# A nanobody against the helices and loop of an AlpA regulator

The site on this AlpA family transcriptional regulator from Pseudomonadota posed a problem of mixed chemistry. Its helices displayed alanine, valine and leucine side chains, which offer shape but no hydrogen bonds, while an adjoining loop carried glutamine and arginine, which are costly to take out of water. A nanobody had to meet both kinds of surface at once.

Target sequence: MKQAVAEELARRQERRNARPTGTAQYLGVSLATLWRWHAERPDFPRARKIGPRATVWDLNEIDAWLNAQEQ

Starting nanobody: QVQLVESGGGMVQPGGSLRLSCAASGFTLSHGSLSWVRRAPGKGPEWVSTIDGFRGTTSYADSVKGRFTISRDNAKNTLYLQMNSLKPEDTALYYCARLLYLLGGGPEVHWGQGTQVTVSS

Here is the predicted structure of the unmutated complex.
């Protein structure tokens, strides 16, 4: 039951992509810190290019990383 | 530890209103997305409404659109569902649900014990 509900909720959730500034705001850090974490922390989620001038993070991956830190 | 506690349910007449609350602890409401899900007698879970933690964007099932309003108060770490123009078919156990993604895994959901809403004459 819990897994079926999780899958249903995930299907209804819009794609949660954020550009670098939005991702930094979501994490509560500066843009410089965001890029430093990306460069220096192998476990930090990878940014993805979705177009020539469009780089984003999947905020679901950001949430998963945050939850792992809270353990 | 993560905890979600629903409250505010009760018995009302058709056309009435109720405001449900979900008190969250052990995590920050602004991360992830939060939903209300309901379970009517003899039926499976039905999605009601979602609020996104990033942009605060809201969405609703067609059956409740225009009657229900989801909101949150980040300072109180509390999610709300304002329910107006209630109908007998809204009778259900209402759960607050947090959608969570695990590293290397699929989505999981956390939810509380639920709060009962009963709409009858």
């Amino acid at each position: 039951m819990k897994q079926a509900v999780a899958e249903e909720l995930a299907r209804r959730q819009e794609r949660r992509n954020a550009r670098p500034t939005g991702t930094a705001q979501y994490l509560g850090v500066s843009l410089a810190t965001l890029w430093r974490w990306h460069a220096e922390r192998p476990d930090f989620p990878r940014a993805r290019k979705i177009g020539p001038r469009a780089t984003v993070w999947d905020l679901n991956e950001i949430d998963a990383w945050l939850n792992a830190q809270e353990q | 530890q993560v905890q979600l506690v629903e409250s505010g349910g009760g018995m009302v007449q058709p056309g009435g209103s109720l405001r449900l609350s979900c008190a969250a602890s052990g995590f920050t409401l602004s991360h992830g997305s939060l939903s209300w899900v309901r379970r009517a007698p003899g039926k499976g879970p039905e999605w009601v409404s979602t609020i996104d933690g990033f942009r605060g964007t809201t969405s609703y099932a067609d059956s409740v659109k225009g009657r229900f309003t989801i909101s949150r108060d980040n300072a109180k770490n509390t999610l709300y569902l304002q329910m107006n123009s209630l109908k007998p078919e809204d009778t259900a156990l209402y759960y607050c649900a947090r959608l969570l993604y695990l590293l290397g895994g699929g989505p999981e959901v956390h939810w509380g014990q639920g709060t009962q809403v009963t709409v009858s004459s």

All structures and outcomes here were computed from models of the interface, and none was measured. Residues are numbered sequentially along each chain, without an antibody numbering scheme.

At the start, the nanobody's framework and third binding loop, CDR3, covered the target's N-terminal helix, and CDR3 also reached the C-terminal helix. CDR1 lay against target Gln13 and Tyr26. In CDR2, Asp52 formed a salt bridge with target Arg16, and Phe54 sat among target Ala18, Gly22, Tyr26 and Leu59.

## The binding loops across the site

The first mutant, H31F/S33Y/A97V/P107H, was predicted to impair binding. In CDR1, His31 had rested on target Tyr26 and Leu66, and Ser33 had hydrogen-bonded to target Gln13. In CDR3, Ala97 had grazed target Leu9, and Pro107 had covered target Ala6 and Ala10. The mutant could not be placed reliably. Every replacement was larger, so crowding was plausible, but no single mutation could be blamed.

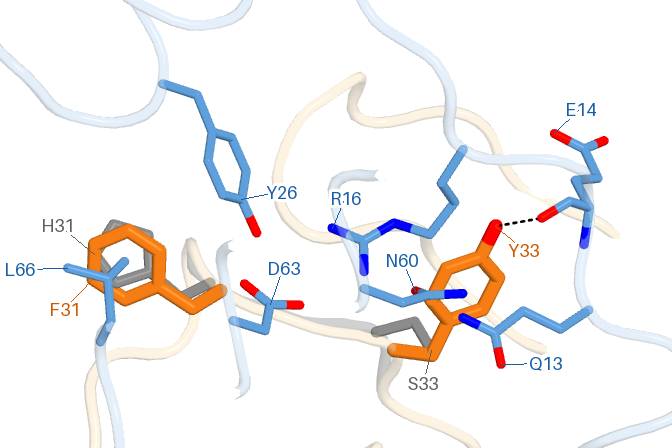
H31F and S33Y are shown near target Gln13, Tyr26 and Leu66, with old side chains gray, new ones orange and target residues blue. In every panel, a dashed line is a polar contact in that particular model; some don't hold up in repeat predictions, and the text doesn't count them.

With D52Q/R55G/L100I/P107Y, computed binding stayed about level. Gln52 exchanged the salt bridge to target Arg16 for a hydrogen bond to target Gln13, and Gly55 gave up a marginal contact with target Asn17. In CDR3, Ile100 still met target Asn67, and Tyr107 still covered target Ala6 and Ala10. Gains and losses may have cancelled, and the starting design was kept.

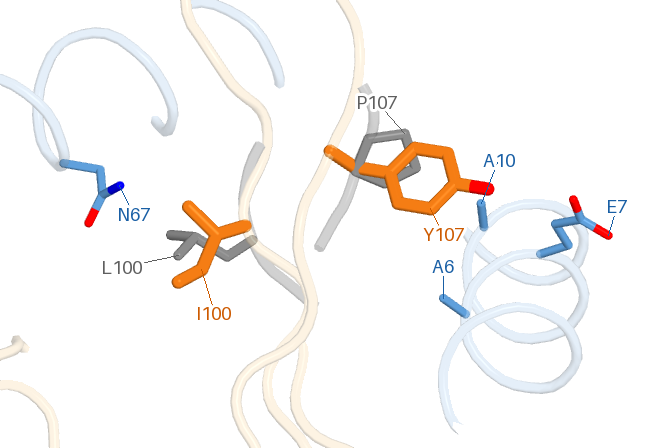
P107Y and L100I are shown with target Ala6, Glu7, Ala10 and Asn67.

L102M made no appreciable difference to predicted binding. Like leucine, methionine at this CDR3 position only brushed target Ala64, so one peripheral hydrophobic group had replaced another. Elsewhere, binder Arg55 gained a hydrogen bond to the backbone of target Asn17, while binder Arg98 and Leu100 lost contact with target Asn67.

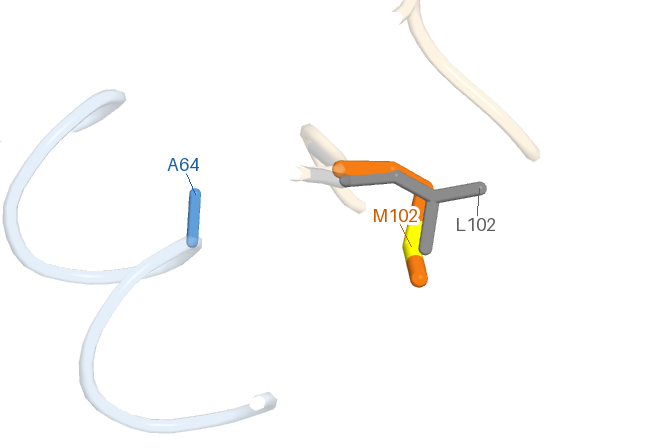
L102M is shown beside target Ala64.

The predicted effect of S33T/Y101R/L103I/E108G was positive, and this mutant became the best design so far. Where Tyr101 in CDR3 had leaned on target Asn60, Arg101 lay along Asn60, Asp63 and Ala64 and hydrogen-bonded to target Gln13. Thr33 kept its own bond to Gln13, Ile103 held target Ala64 but released Ala68, and position 108 remained marginal near target Ala6. Binder Arg98 also gained a salt bridge with target Glu70. Arginine's reach and positive charge plausibly suited the polar stretch around Asp63, although the four mutations shared the result.

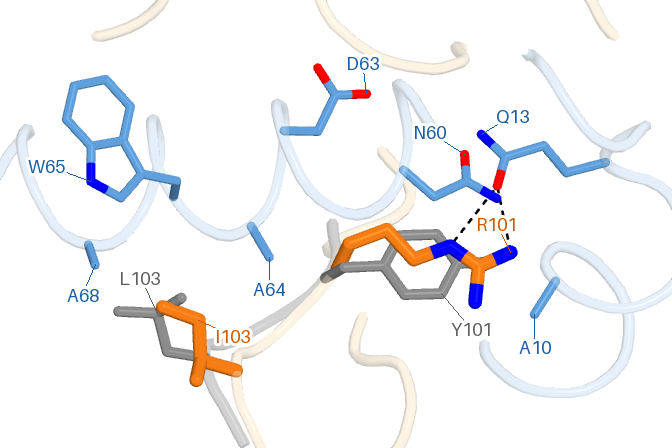
Y101R and L103I are shown with target Gln13, Asn60, Asp63, Ala64 and Ala68.

I103V left computed binding essentially unchanged and was not retained. Valine still reached target Ala64, suggesting that isoleucine's extra carbon added little. The backbone of binder Pro107 gained a hydrogen bond to target Gln3, while binder Asp52 lost its packing against target Arg16.

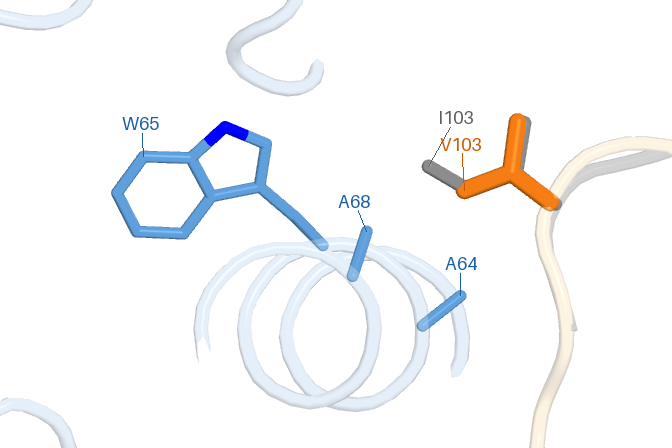
I103V is shown near target Ala64, Trp65 and Ala68.

## CDR2 and CDR1 around target Arg16 and Tyr26

Computed binding went down with D52E/F54Y/R55Q/V109Y. Asp52 had paired with target Arg16, Phe54 had nestled against target Ala18, Tyr26 and Leu59, and Arg55 had skimmed target Asn17. In CDR3, Val109 had touched target Lys2 and Ala6. No dependable arrangement emerged for the mutant. Glutamate preserved the charge and tyrosine the ring, but their added length, or the bulk at position 109, may have fitted poorly.

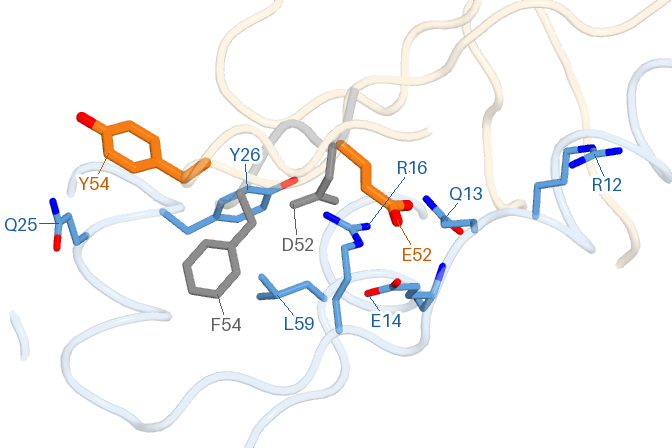
F54Y and D52E are laid onto the earlier design's pose, near target Arg16, Tyr26 and Leu59.

D52Q alone made the nanobody less likely to bind, by the model. Aspartate had both packed against target Arg16 and formed a salt bridge with it, and the mutant's position on the target was uncertain. A neutral amide cannot form that ion pair, which probably mattered here. The same mutation had been tolerated earlier among other changes, so its cost appeared to depend on context.

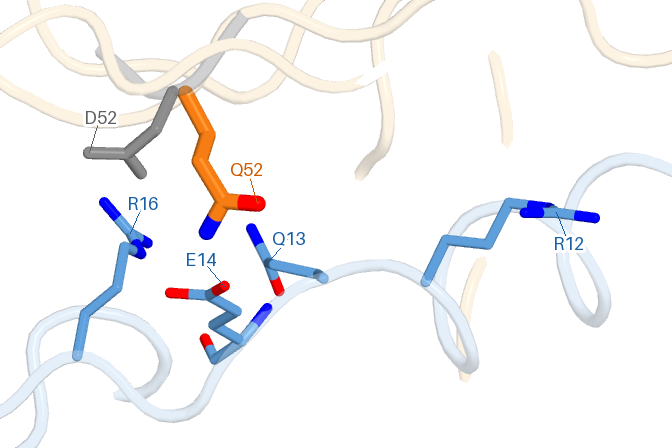
D52Q is laid onto the earlier design's pose, near target Arg12, Gln13, Glu14 and Arg16.

L29F/H31V/T33V/L100Q was predicted to improve binding and was carried forward as the best design so far. Val31 stayed against target Tyr26, without histidine's hydrogen bond to that residue's backbone or its contact with target Leu66. Val33 packed against target Gln13 instead of hydrogen-bonding to it. Position 29 still made no steady contact, and Gln100 just reached target Asn67. Meanwhile, binder Arg101 gained hydrogen bonds to target Asn60 and the Gln13 backbone. Compact nonpolar residues in CDR1 may have let the arginine settle, though no mutation was tested separately.

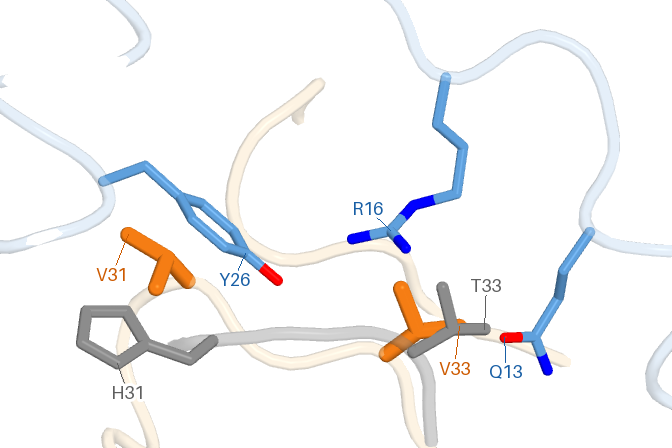
H31V and T33V are shown near target Gln13, Arg16 and Tyr26, with the old binder laid onto the new pose.

V31F/V33S/I103F/V109E had a strongly negative predicted effect. The CDR1 valines had covered target Tyr26 and Gln13, Ile103 had met target Ala64, and Val109 had met target Lys2 and Ala6. The model found no convincing placement for the mutant. Two bulky rings, lost packing at position 33 and a carboxylate beside a largely nonpolar helix face were all possible causes.

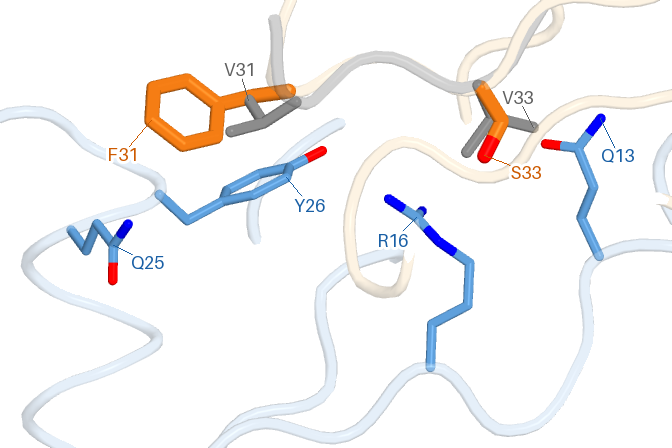
V31F and V33S are laid onto the earlier design's pose, near target Gln13, Arg16, Gln25 and Tyr26.

## The N-terminal helix and the adjoining loop

The single mutation V109Q sent computed binding sharply down. Valine had fitted against target Lys2 and Ala6, and the mutant gave no reliable complex for comparison. Glutamine is longer and polar, and an alanine methyl group offers its amide no partner. The position therefore seemed to favor a compact hydrophobic side chain.

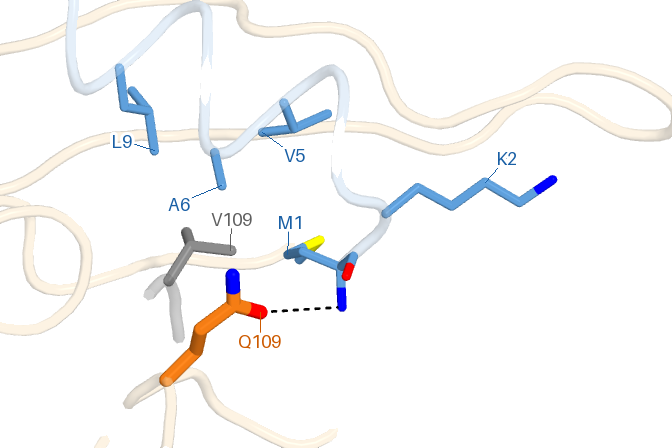
V109Q is shown with target Met1, Lys2, Val5, Ala6 and Leu9.

By the model, V33E/L99P/L102T/V109R was far less likely to bind. Leu99 in CDR3 had spanned target Ala6, Leu9, Ala10 and Gln13, adjoining the surfaces covered by Val33 and Val109, whereas Leu102 had been peripheral. The new contacts could not be established. Proline may have removed packing and distorted CDR3, and both valines had given way to charges that would be expensive to bury.

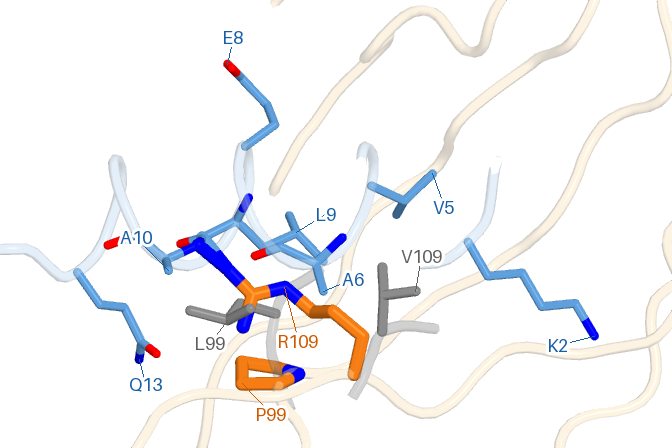
V109R and L99P are shown with target Lys2, Ala6, Leu9, Ala10 and Gln13.

S35T/R101S/G108A/V109Y was predicted to impair binding severely. Ser35 had only grazed target Leu9 and Gln13, as Gly108 had target Ala6, but Arg101 had linked target Gln13 to Asn60. Serine was presumably too short for that span, and tyrosine may have overfilled the space beside target Lys2 and Ala6. With no trustworthy structure, these explanations remained tentative.

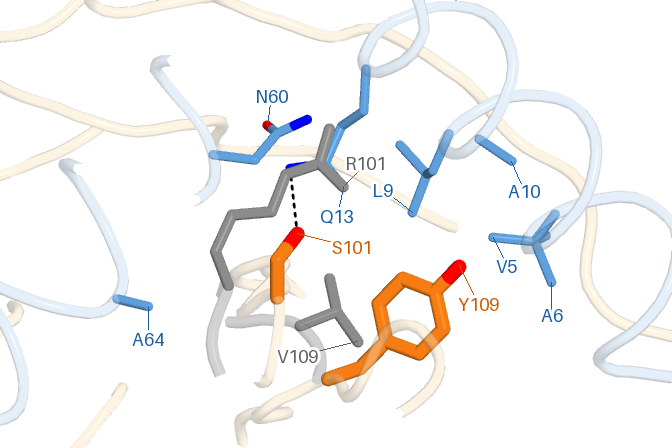
R101S and V109Y are shown with target Val5, Ala6, Gln13, Asn60 and Ala64.

R101Y, which restored the starting residue, caused a large fall in computed binding. Arginine had hydrogen-bonded to target Asn60 and the Gln13 backbone while lying along Asp63 and Ala64, and the mutant had no well-defined binding mode. A rigid, neutral phenol probably could not replace a flexible chain ending in several hydrogen-bond donors. Since the starting design had accommodated tyrosine, the interface had apparently come to depend on arginine.

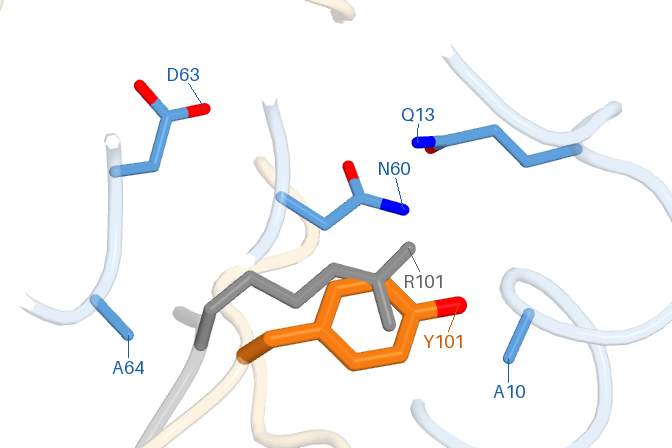
R101Y is shown with target Ala10, Gln13, Asn60, Asp63 and Ala64.

For D52W/L102Y/I103L/G108Y, the predicted effect was strongly negative. In the best design so far, Asp52 only brushed target Arg16, Leu102 skimmed target Ala64 and Asn67, and Gly108 grazed target Ala6, while Ile103 rested on Ala64. The mutant could not be positioned with confidence. Light contact need not mean spare room, and any of the new aromatic rings may have been too large.

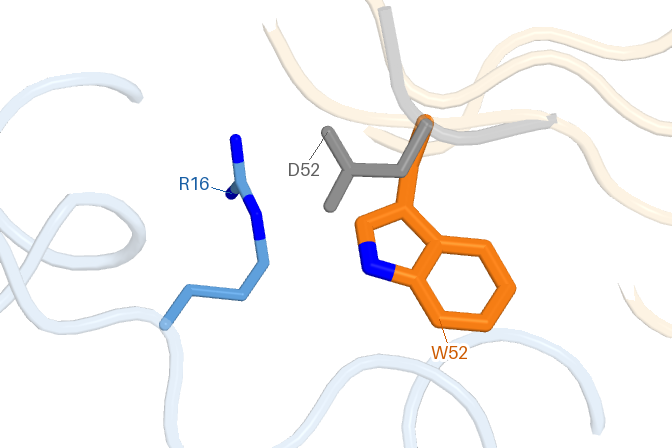
D52W is laid onto the earlier design's pose, beside target Arg16.

Computed binding dropped steeply with D52T/F54Y/L99D/L102F. Asp52 and Leu102 had made only slight contacts, but Phe54 had filled the patch formed by target Ala18, Gly22, Tyr26 and Leu59, and Leu99 had covered the N-terminal helix. The mutant's geometry was unresolved. A carboxylate facing target Leu9 and Ala10 was one likely liability, and a hydroxyl added to the ring at position 54 was another possibility.

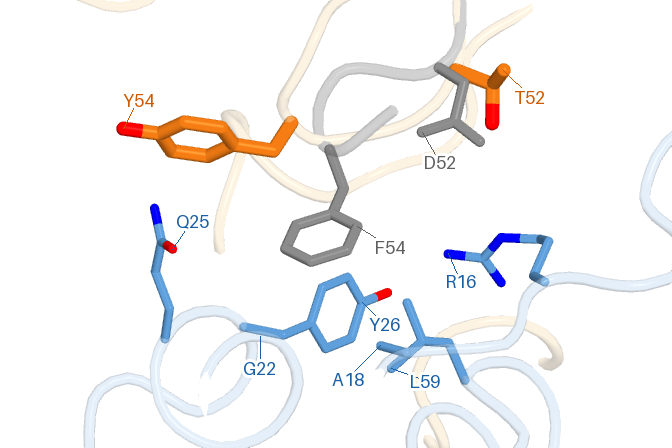
F54Y and D52T are laid onto the earlier design's pose, near target Arg16, Ala18, Gly22, Tyr26 and Leu59.

## CDR3 along the C-terminal helix

The model rated V31R/V33S/R101P/I103A much less likely to bind. The valines had packed against target Tyr26 and Gln13, and Arg101 and Ile103 had converged on target Ala64. No credible complex was obtained. Proline could not reproduce arginine's hydrogen bonds, consistent with the other losses at position 101, but the CDR1 mutations and the shorter Ala103 may also have contributed.

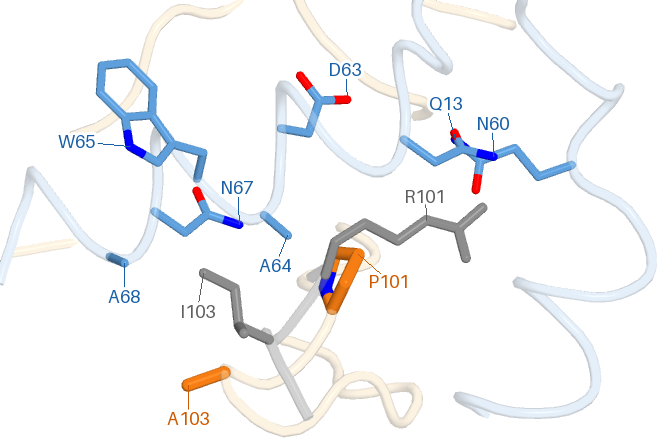
R101P and I103A are shown with target Gln13, Asn60, Asp63, Ala64 and Ala68.

On its own, I103L was predicted to impair binding. Leucine met target Ala64 just as isoleucine had. Binder Arg55 even gained a hydrogen bond to the backbone of target Asn17, and the backbone of binder Arg101 gained one to target Asn67, so the contacts did not explain the decline. Because valine had been tolerated earlier, branching close to the backbone may have helped to shape the loop.

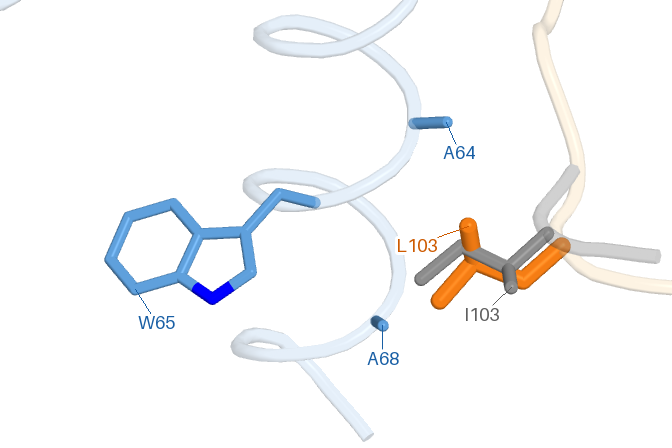
I103L is shown near target Ala64, Trp65 and Ala68.

With L102N, computed binding went up by a large margin, giving a new best design so far. Leucine had grazed target Ala64 and Asn67, and asparagine only grazed Ala64. The gains appeared next door, where binder Arg101 added packing against target Ala10 and a hydrogen bond from its backbone to target Asn67. A small polar residue may have suited this peripheral position, or the loop's conformation, better than leucine or methionine. The bond to Asn67 was unlikely to be the whole reason, since I103L had produced it too.

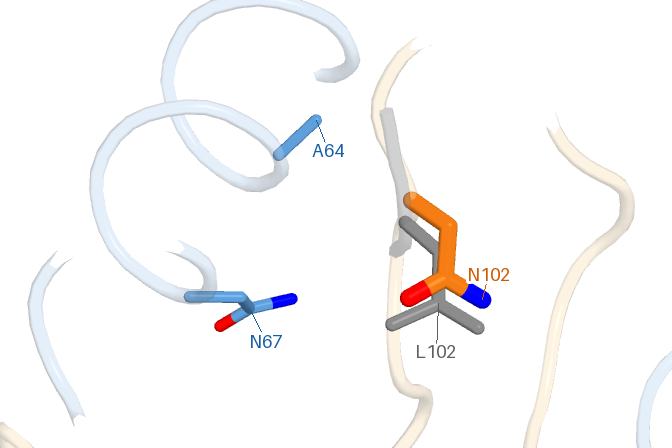
L102N is shown beside target Ala64 and Asn67.

## The interface as a whole

The L102N mutant was the best design overall. It carried L29F/H31V/S33V/L100Q/Y101R/L102N/L103I/E108G and was predicted to bind far better than the starting nanobody, with moderate confidence in the modelled interface.

Final nanobody: QVQLVESGGGMVQPGGSLRLSCAASGFTFSVGVLSWVRRAPGKGPEWVSTIDGFRGTTSYADSVKGRFTISRDNAKNTLYLQMNSLKPEDTALYYCARLQRNIGGGPGVHWGQGTQVTVSS

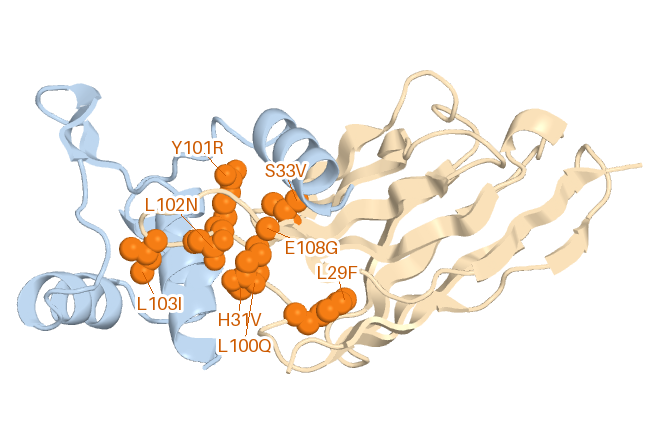
The whole final complex is shown with the target pale blue, the binder pale orange and the side chains that differ from the start as orange spheres.

The predictions favored hydrophobic cover for the target's N-terminal helix, supplied by binder Leu99, Pro107 and Val109 together with framework Pro45, Trp47 and Trp111. Around target Tyr26 and Gln13, the preferred design used Phe54, Val31 and Val33, although these were never varied singly. Among polar contacts, the clearest preference was for arginine at binder position 101, bridging target Gln13 and the C-terminal helix. Binder Asp52 and Arg98 supplied complementary charges for target Arg16 and Glu70. Beside Arg101, the model favored a small polar asparagine at position 102 and a β-branched isoleucine or valine at 103.

Single mutations argued against tyrosine at binder position 101, glutamine at 109, leucine at 103 and, in at least one context, loss of the charge at 52. Combined mutants gave less specific warnings against charges facing the N-terminal helix, new prolines in CDR3 and large aromatic rings in CDR1. Overall, the predictions favored closely fitting nonpolar side chains on the target's nonpolar faces and a long hydrogen-bond donor reaching across the polar region between them.